Biochemist: This site on NADH dehydrogenase subunit N from Mameliella sets aromatic rings among acidic and basic side chains. How does a nanobody cover the greasy parts without burying a charge unpaired?

The target sequence is MIRAALLLCAFCASPVLAQEMTLSERLRALSAPAPTDFYEDERQGDLDLIASHAPALFGDDGAVIVMFSGPECGSCGTAWTDLQDMAQAQGVPVRLLDTGEPENAALMQALTLDTLPSYVMRDRLIRGEMPAFVLGRYLAE

The starting nanobody is QLQLVESGGGLVQAGGSMRLSCAASRNIIYYVVGWHRQAPGKQRELVAKIGRRKTDYADSVKGRFTISRDNTKNTVYLQMNSLKVEDTAVYYCAAAMSGLDEIYWGQGTQVTVSS

Here is the predicted structure of the unmutated complex.
């Protein structure tokens, strides 16, 4: 009599069966390509903003990396020195845009940058401090 | 490195509601954060995302699911209403910053919708 009730509970084991994903299903989940569309609209928005302001950002000298600095930024001095050292070692021009100048503050705002330091390349905006060797790696891509 | 921890999954009846949380180990204000799901034998698919400027939803969940962000708690939520059996999947939190070309993933939380 009690054993008949247990047979009905066998159909309630569906949650247990759901926890038994095969190895191939787990590997397929891990190998699924990371969809670039997850952040592609933000990436494209950044590229459009950079292109729209490229002369002001990179100047006639053709700077490769631009760093925004400004008042009230305790880490910007060190970040700039490290960036300059890396850029000189790689032979690439860099540019500092100090937001103490109103033109540079307006440009930072137009790029939707709201933290210091920030960095601009032709292919990316980097919000917040970044070690210079990482910036150098992005340049090599 | 950014760590993401999902919570809130479990068993729910069809027509019911559930809220998932994704707690980040650091500030996520500059990240696109979102939810993907994967049912057995299917590809992982985007469910919802929230970035600095906009939110976006898969067509299959529009009007039923709402993504939101509390930057003071470094947490993203997925409110799931009017749940259907076909919403049954493992739900993964993901975060990415466009300038870094890297995506961070959580371990996933199971959502099971019973009829």
């Amino acid at each position: 009599m009690i054993r008949a009730a247990l047979l009905l509970c066998a159909f309630c084991a569906s949650p247990v069966l759901a926890q038994e994903m095969t190895l191939s299903e787990r590997l397929r989940a891990l190998s699924a390509p990371a969809p670039t569309d997850f952040y592609e609209d933000e990436r494209q928005g950044d590229l459009d903003l950079i292109a729209s302001h490229a002369p002001a950002l990179f100047g006639d000298d053709g700077a490769v990396i631009v760093m925004f600095s400004g008042p009230e930024c305790g880490s910007c001095g060190t970040a700039w020195t490290d960036l300059q050292d890396m850029a000189q070692a790689q032979g690439v021009p860099v540019r500092l845009l100090d937001t103490g100048e109103p033109e540079n503050a307006a440009l930072m705002q137009a790029l939707t940058l709201d933290t210091l330091p920030s960095y601009v390349m032709r292919d990316r905006l980097i919000r917040g401090e970044m070690p210079a060797f990482v910036l150098g790696r992005y340049l090599a891509e | 490195q950014l760590q993401l921890v999902e919570s809130g999954g479990g068993l729910v009846q069809a027509g019911g509601s559930m809220r998932l949380s994704c707690a980040a180990s650091r500030n996520i204000i500059y990240y696109v954060v979102g939810w993907h799901r994967q049912a057995p034998g299917k590809q992982r698919e985007l469910v919802a995302k929230i970035g600095r400027r906009k939110t976006d939803y898969a067509d299959s969940v529009k009007g039923r699911f709402t993504i939101s962000r509390d930057n003071t708690k470094n947490t993203v939520y997925l409110q799931m209403n009017s749940l259907k059996v076909e919403d049954t999947a493992v739900y993964y939190c993901a975060a990415a910053m466009s300038g870094l070309d890297e995506i961070y993933w959580g371990q996933g939380t199971q959502v099971t919708v019973s009829s």

Structural biologist: Every structure and every mutation's effect here is computed, not measured. Numbering runs sequentially along each chain, without an antibody scheme. Initially, binder V32, A96 and I103 surround target F38 and Y39, while binder K49, R52 and D101 form salt bridges with target D41, D114 and R124, respectively. Each nanobody mutant is built on, and compared with, the best design so far: the reference.

Biochemist: If Y30N+L100F is the only difference from the reference, does binding stay the same?

Structural biologist: No, it's predicted to fall sharply. In the reference, Y30 in CDR1 hydrogen-bonds to target D114, and L100 in CDR3 rests against target Y138. The mutant has no reliable placement, so contacts can't tell us which mutation is responsible.

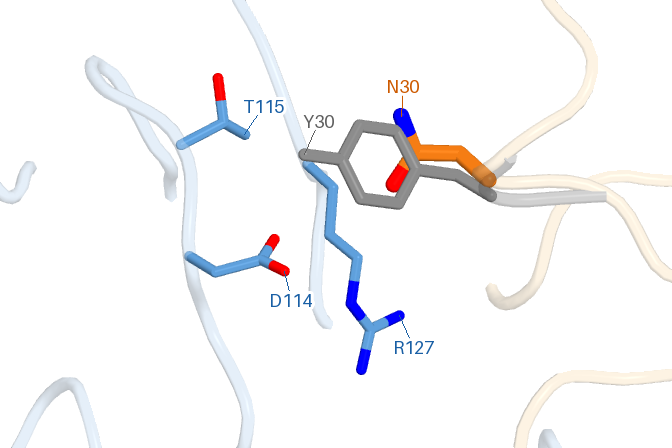
Y30N overlaid on the reference pose, with the old side chain gray, the new one orange, and target D114, T115 and R127 blue. Each close-up shows one of several predicted models, with close polar atoms joined by dashes; the text goes by what most predictions agree on, which may be fewer bonds.

Biochemist: Does K49Y+A96V help or hurt?

Structural biologist: It hurts, by prediction. In CDR2, tyrosine replaces lysine's salt bridge to target D41 with a hydrogen bond. In CDR3, valine keeps alanine's contacts with target F38 and Y39, but the pose shifts. Either lost charge or added bulk could be the cause.

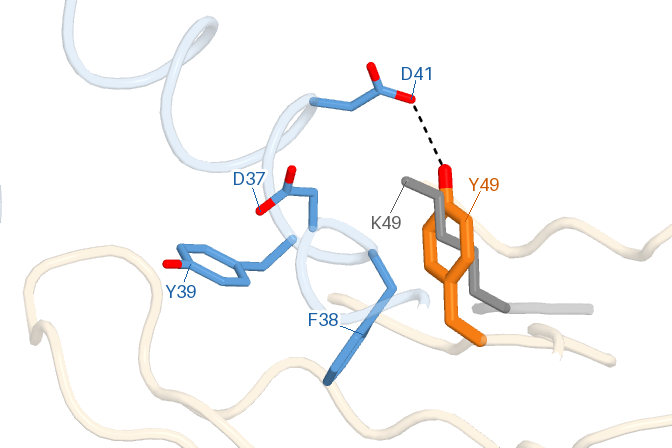
K49Y beside target D37, F38, Y39 and D41.

Biochemist: Is binding lost or gained with Y30N alone?

Structural biologist: It's predicted to be gained, and this becomes the reference. The smaller asparagine hydrogen-bonds to target T115 instead of D114 and stays against R127, while binder R53 gains contacts with target E42 and G45. That points to L100F as the liability in the earlier pair.

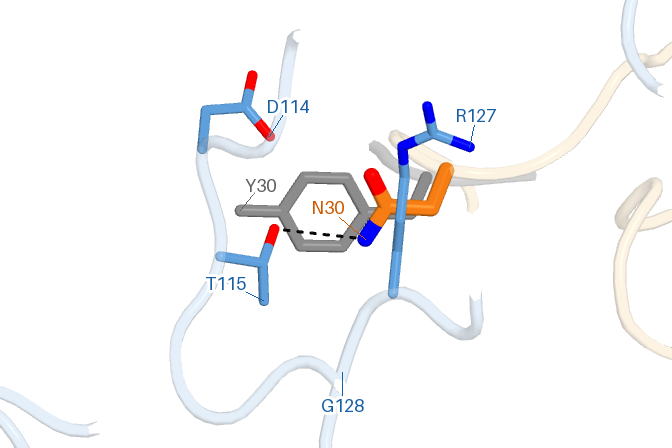
Y30N with target D114, T115, R127 and G128.

Biochemist: Is R53H+A94M likely to strengthen binding?

Structural biologist: No, the prediction is much weaker binding. Histidine in CDR2 gives up arginine's salt bridge to target D46, while methionine in CDR3 meets target F38 as alanine does. Binder S98 and D101 also lose their links to target D46 and R124. The thinner polar network may explain it, though neither mutation is isolated.

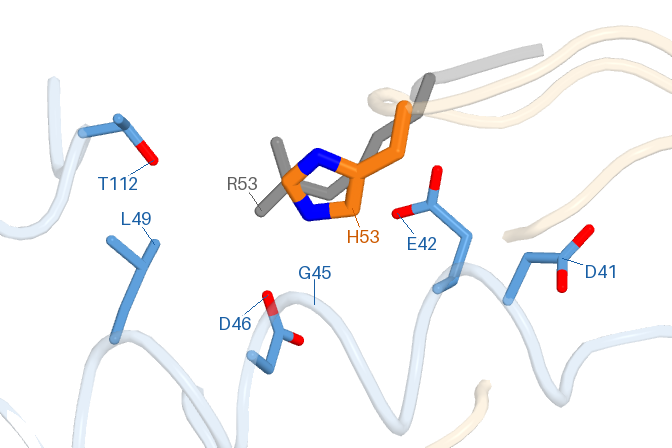
R53H near target E42, G45 and D46.

Biochemist: Is N30Y+M97K predicted to improve on the reference?

Structural biologist: No, it's a long step backward. It undoes the favourable asparagine and puts a positive charge in CDR3 where methionine grazes target R127. Repulsion is plausible, but there's no trustworthy pose to show it.

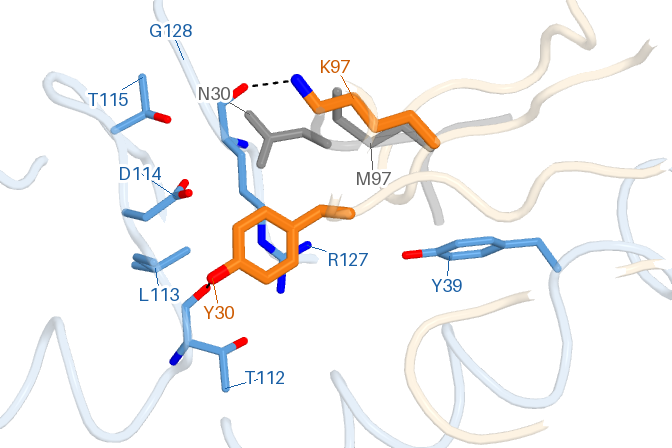
N30Y+M97K with target D114, T115 and R127.

Biochemist: What's the verdict on D101P?

Structural biologist: Very unfavourable for predicted binding. Proline removes the CDR3 carboxylate that pairs with target R124, and it restricts the backbone too. Either could matter; the mutant's placement is too uncertain to say.

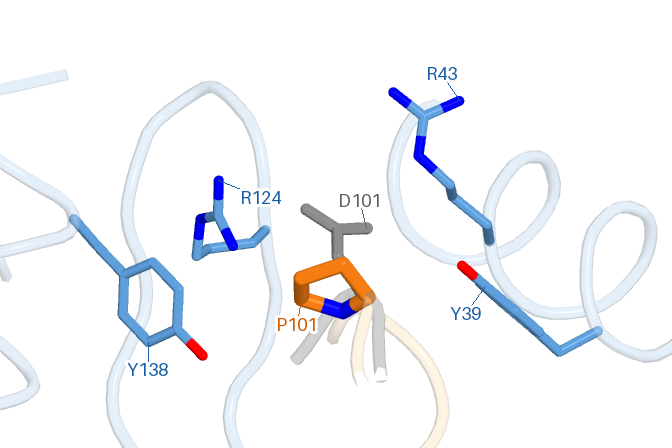
D101P overlaid on the reference pose, near target R43, R124 and Y138.

Biochemist: With only V32L+I103P changed, would binding remain the same?

Structural biologist: No, it's expected to drop steeply. V32 in CDR1 and I103 in CDR3 both lie against target F38 and Y39. Leucine might crowd those rings, or proline distort the loop, but no dependable pose emerges.

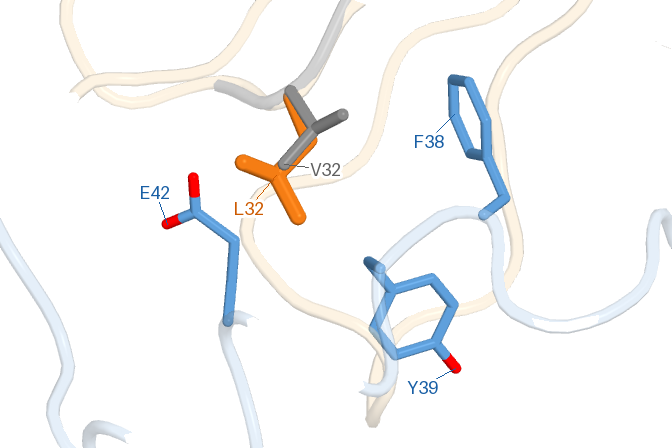
V32L overlaid on the reference pose, beside target F38, Y39 and E42.

Biochemist: Does G51N help or hurt?

Structural biologist: It hurts predicted binding badly. Like glycine, asparagine at this CDR2 position only brushes target E42. However, the pose shifts, and neighbouring binder R52 and R53 lose their backbone hydrogen bonds to that glutamate. This arrangement seems to accommodate the added side chain poorly.

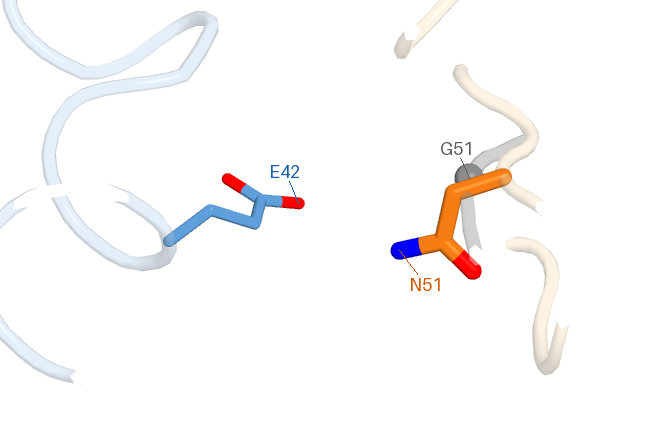
G51N near target E42, with the old binder overlaid on the new pose.

Biochemist: Is binding lost or gained with L100M?

Structural biologist: Predicted binding declines greatly. Leucine nestles among target I126, M130 and Y138, whereas methionine keeps only M130, and the binder shifts. Leucine's branched shape probably matters beyond its hydrophobicity.

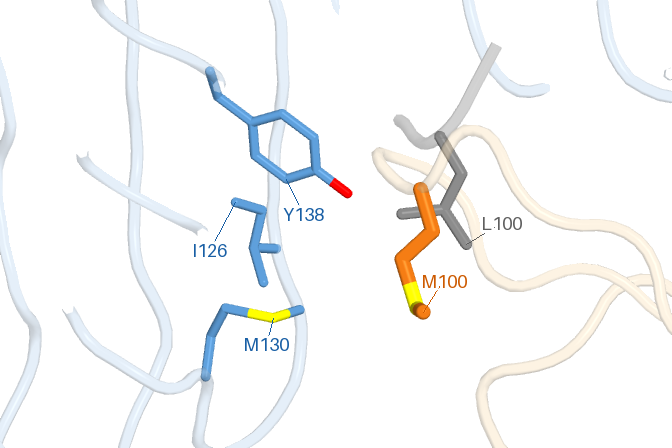
L100M with target I126, M130 and Y138.

Biochemist: Is S98W+E102W likely to strengthen binding?

Structural biologist: No, it's predicted to weaken it severely. In CDR3, the small S98 hydrogen-bonds to target D46, while E102 hardly reaches target Y39. Two indoles may be too bulky, but without a credible pose that's conjecture.

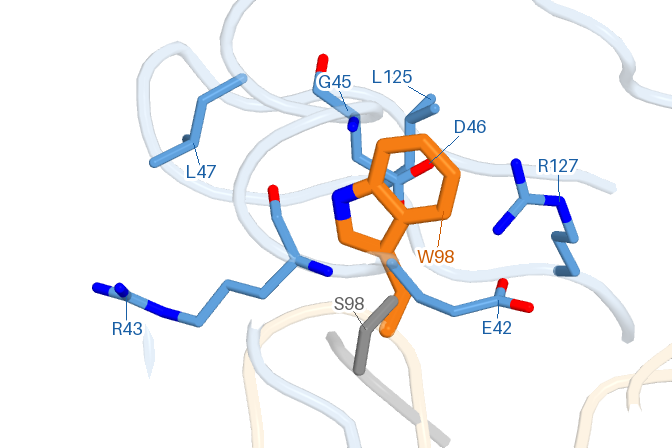
S98W overlaid on the reference pose, among target E42, R43, D46 and R127.

Biochemist: Is A96Y+I103V predicted to be an improvement?

Structural biologist: Yes, and both are carried forward. Tyrosine spans target T36, Y39 and E42, while the shorter valine meets target P35, T36 and Y39. Both positions leave target F38 as the pose shifts, and binder framework H36 gains a hydrogen bond to target Y39. The pair appears to recentre the interface on that ring.

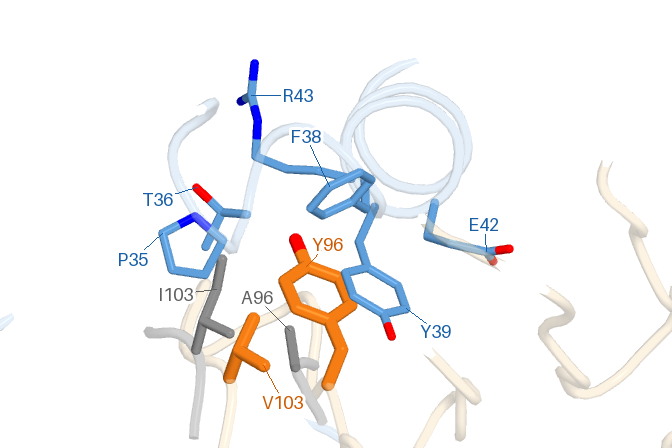
A96Y+I103V with target P35, T36, F38, Y39 and E42.

Biochemist: What's the verdict on G51N in this background?

Structural biologist: Neutral: predicted binding is about unchanged, so the reference stays. Asparagine now hydrogen-bonds to target E42, but binder K54 loses its salt bridge to target D41, perhaps cancelling the gain. The same mutation can fare very differently once the pose changes.

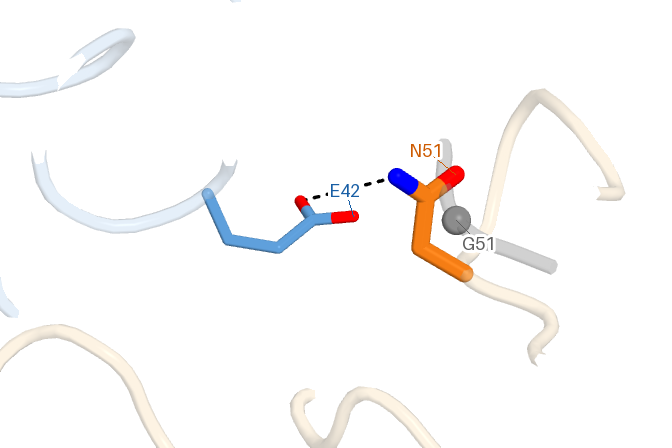
G51N beside target E42.

Biochemist: If S98L is the only difference, does binding stay the same?

Structural biologist: No, it's predicted to decrease. Leucine leans on target E42 but can't supply serine's hydrogen bond to target D46, and binder K49 and Y96 lose contacts with that glutamate. A small hydroxyl seems better suited to this charged patch.

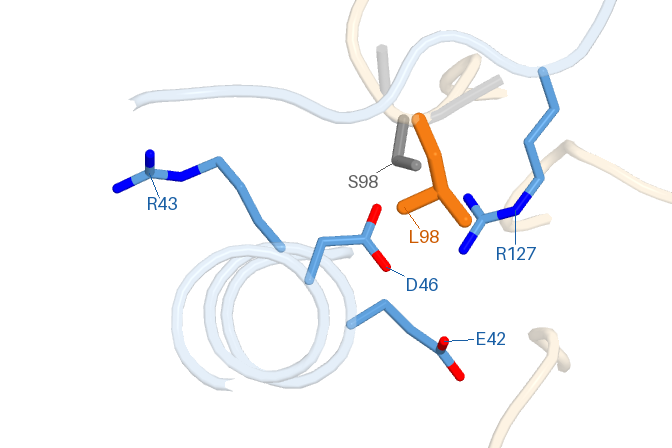
S98L among target E42, R43, D46 and R127.

Biochemist: Does Y96A+L100I help or hurt?

Structural biologist: It hurts greatly, in the prediction. Alanine loses tyrosine's reach to target T36 and E42, the binder slides back toward target F38, and its H36 releases target Y39. Isoleucine keeps target M130 but misses Y138. Both losses of packing could contribute.

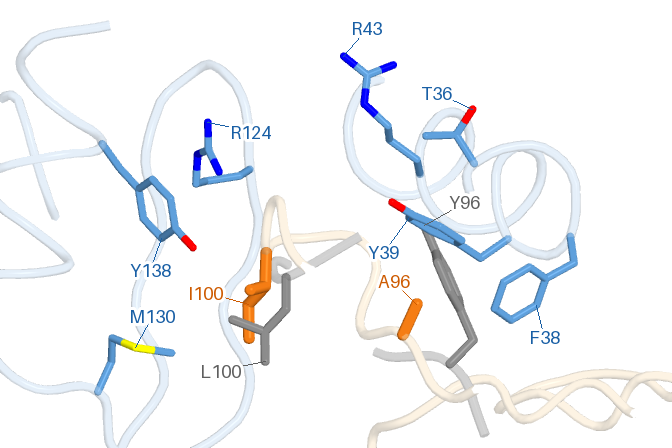
Y96A+L100I with target T36, F38, Y39, M130 and Y138.

Biochemist: Is binding lost or gained with G51N+M97D?

Structural biologist: Gained, by prediction, and this is the new reference. Asparagine again hydrogen-bonds to target E42. Since G51N alone is neutral in this background, M97D seems to contribute, independently or with it. Aspartate replaces a methionine near target R127, so its charge may suit the surroundings, but it makes no consistent contact that explains the gain.

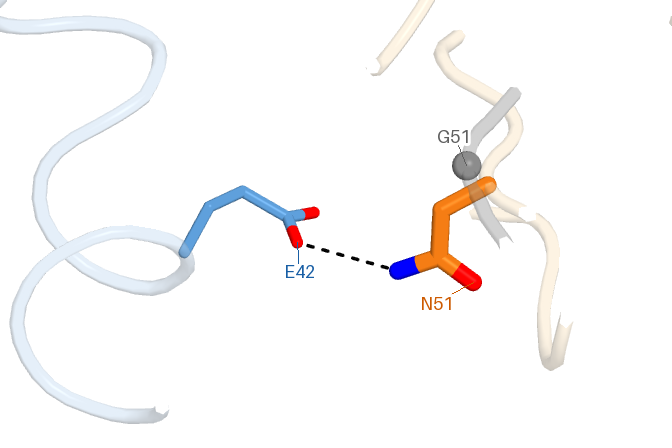
G51N with target E42.

Biochemist: Is A94R+S98E likely to strengthen binding?

Structural biologist: No, it's expected to weaken it. Where alanine skims target Y39, arginine pairs with target D37. Glutamate pairs with target R124, abandoning serine's hydrogen bonds to target D46 and R127. These salt bridges form in a different pose and apparently don't repay what is lost.

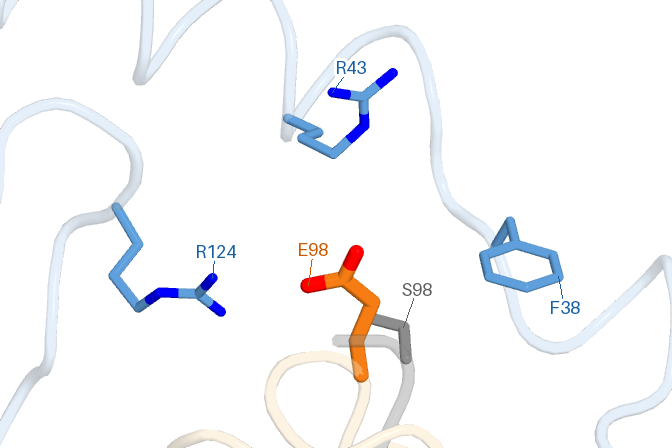
S98E near target F38, R43 and R124, with the old binder overlaid on the new pose.

Biochemist: Is G34F predicted to improve on the reference?

Structural biologist: No, it's a large step backward. Glycine in CDR1 scarcely meets target Y39, whereas phenylalanine presses against both F38 and Y39. But the binder moves, breaking the hydrogen bonds from its N30 and H36 to target T115 and Y39. The ring probably acts as a wedge.

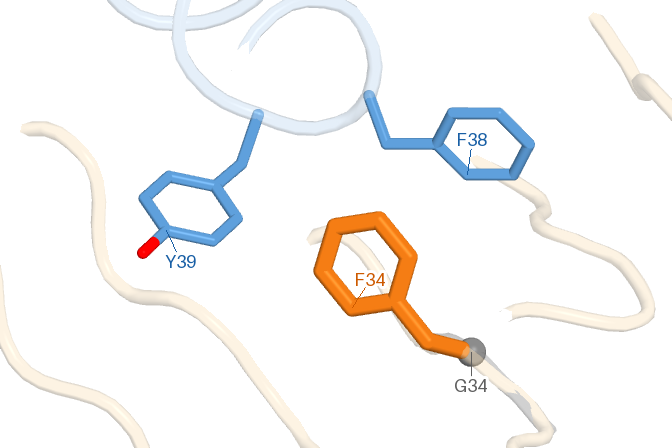
G34F beside target F38 and Y39, with the old binder overlaid on the new pose.

Biochemist: What's the verdict on Y96K?

Structural biologist: Unfavourable, with far weaker predicted binding. Lysine retains only target Y39 and forms no salt bridge with target E42. The pose shifts, and binder V103 loses target P35 and T36. A flexible chain seems a poor substitute for the broad ring.

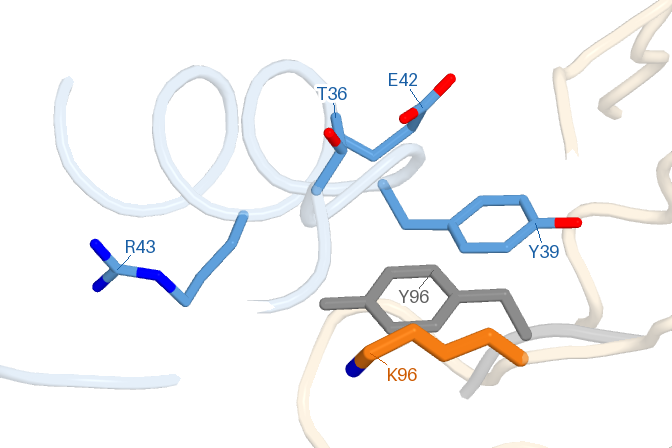
Y96K with target T36, Y39, E42 and R43.

Biochemist: Which design comes out best overall?

Structural biologist: The one carrying Y30N+G51N+A96Y+M97D+I103V. It's predicted to bind far better than the start, with a confidently modelled interface.

Its sequence is QLQLVESGGGLVQAGGSMRLSCAASRNIINYVVGWHRQAPGKQRELVAKINRRKTDYADSVKGRFTISRDNTKNTVYLQMNSLKVEDTAVYYCAAYDSGLDEVYWGQGTQVTVSS

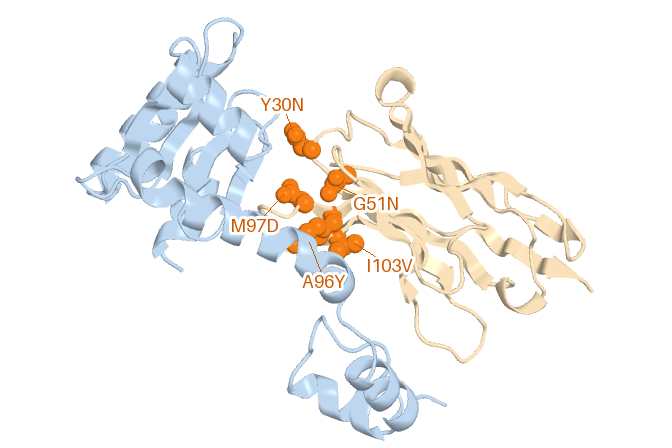
The whole final complex, with the target pale blue, the binder pale orange, and side chains that differ from the start as orange spheres.

Biochemist: So what does this target want from a binder?

Structural biologist: The predictions favour enclosing target Y39 with binder V32, H36, K49, Y96 and V103, pairing a broad aromatic at 96 with a compact branched residue at 103. They also favour leucine at 100 against target M130 and Y138.

Around that packing, they favour small polar binder residues: N30 for target T115, S98 for target D46 and R127, and, depending on background, N51 for target E42, together with binder D97. Positive binder residues meet the acids, K49 pairing with target D41 and E42, and R52 with target D114.

They disfavour a ring at binder position 34, larger residues at 98, lysine at 96, methionine at 100 and proline at 101. New contacts tend not to pay here when they displace the hydrogen bonds already in place.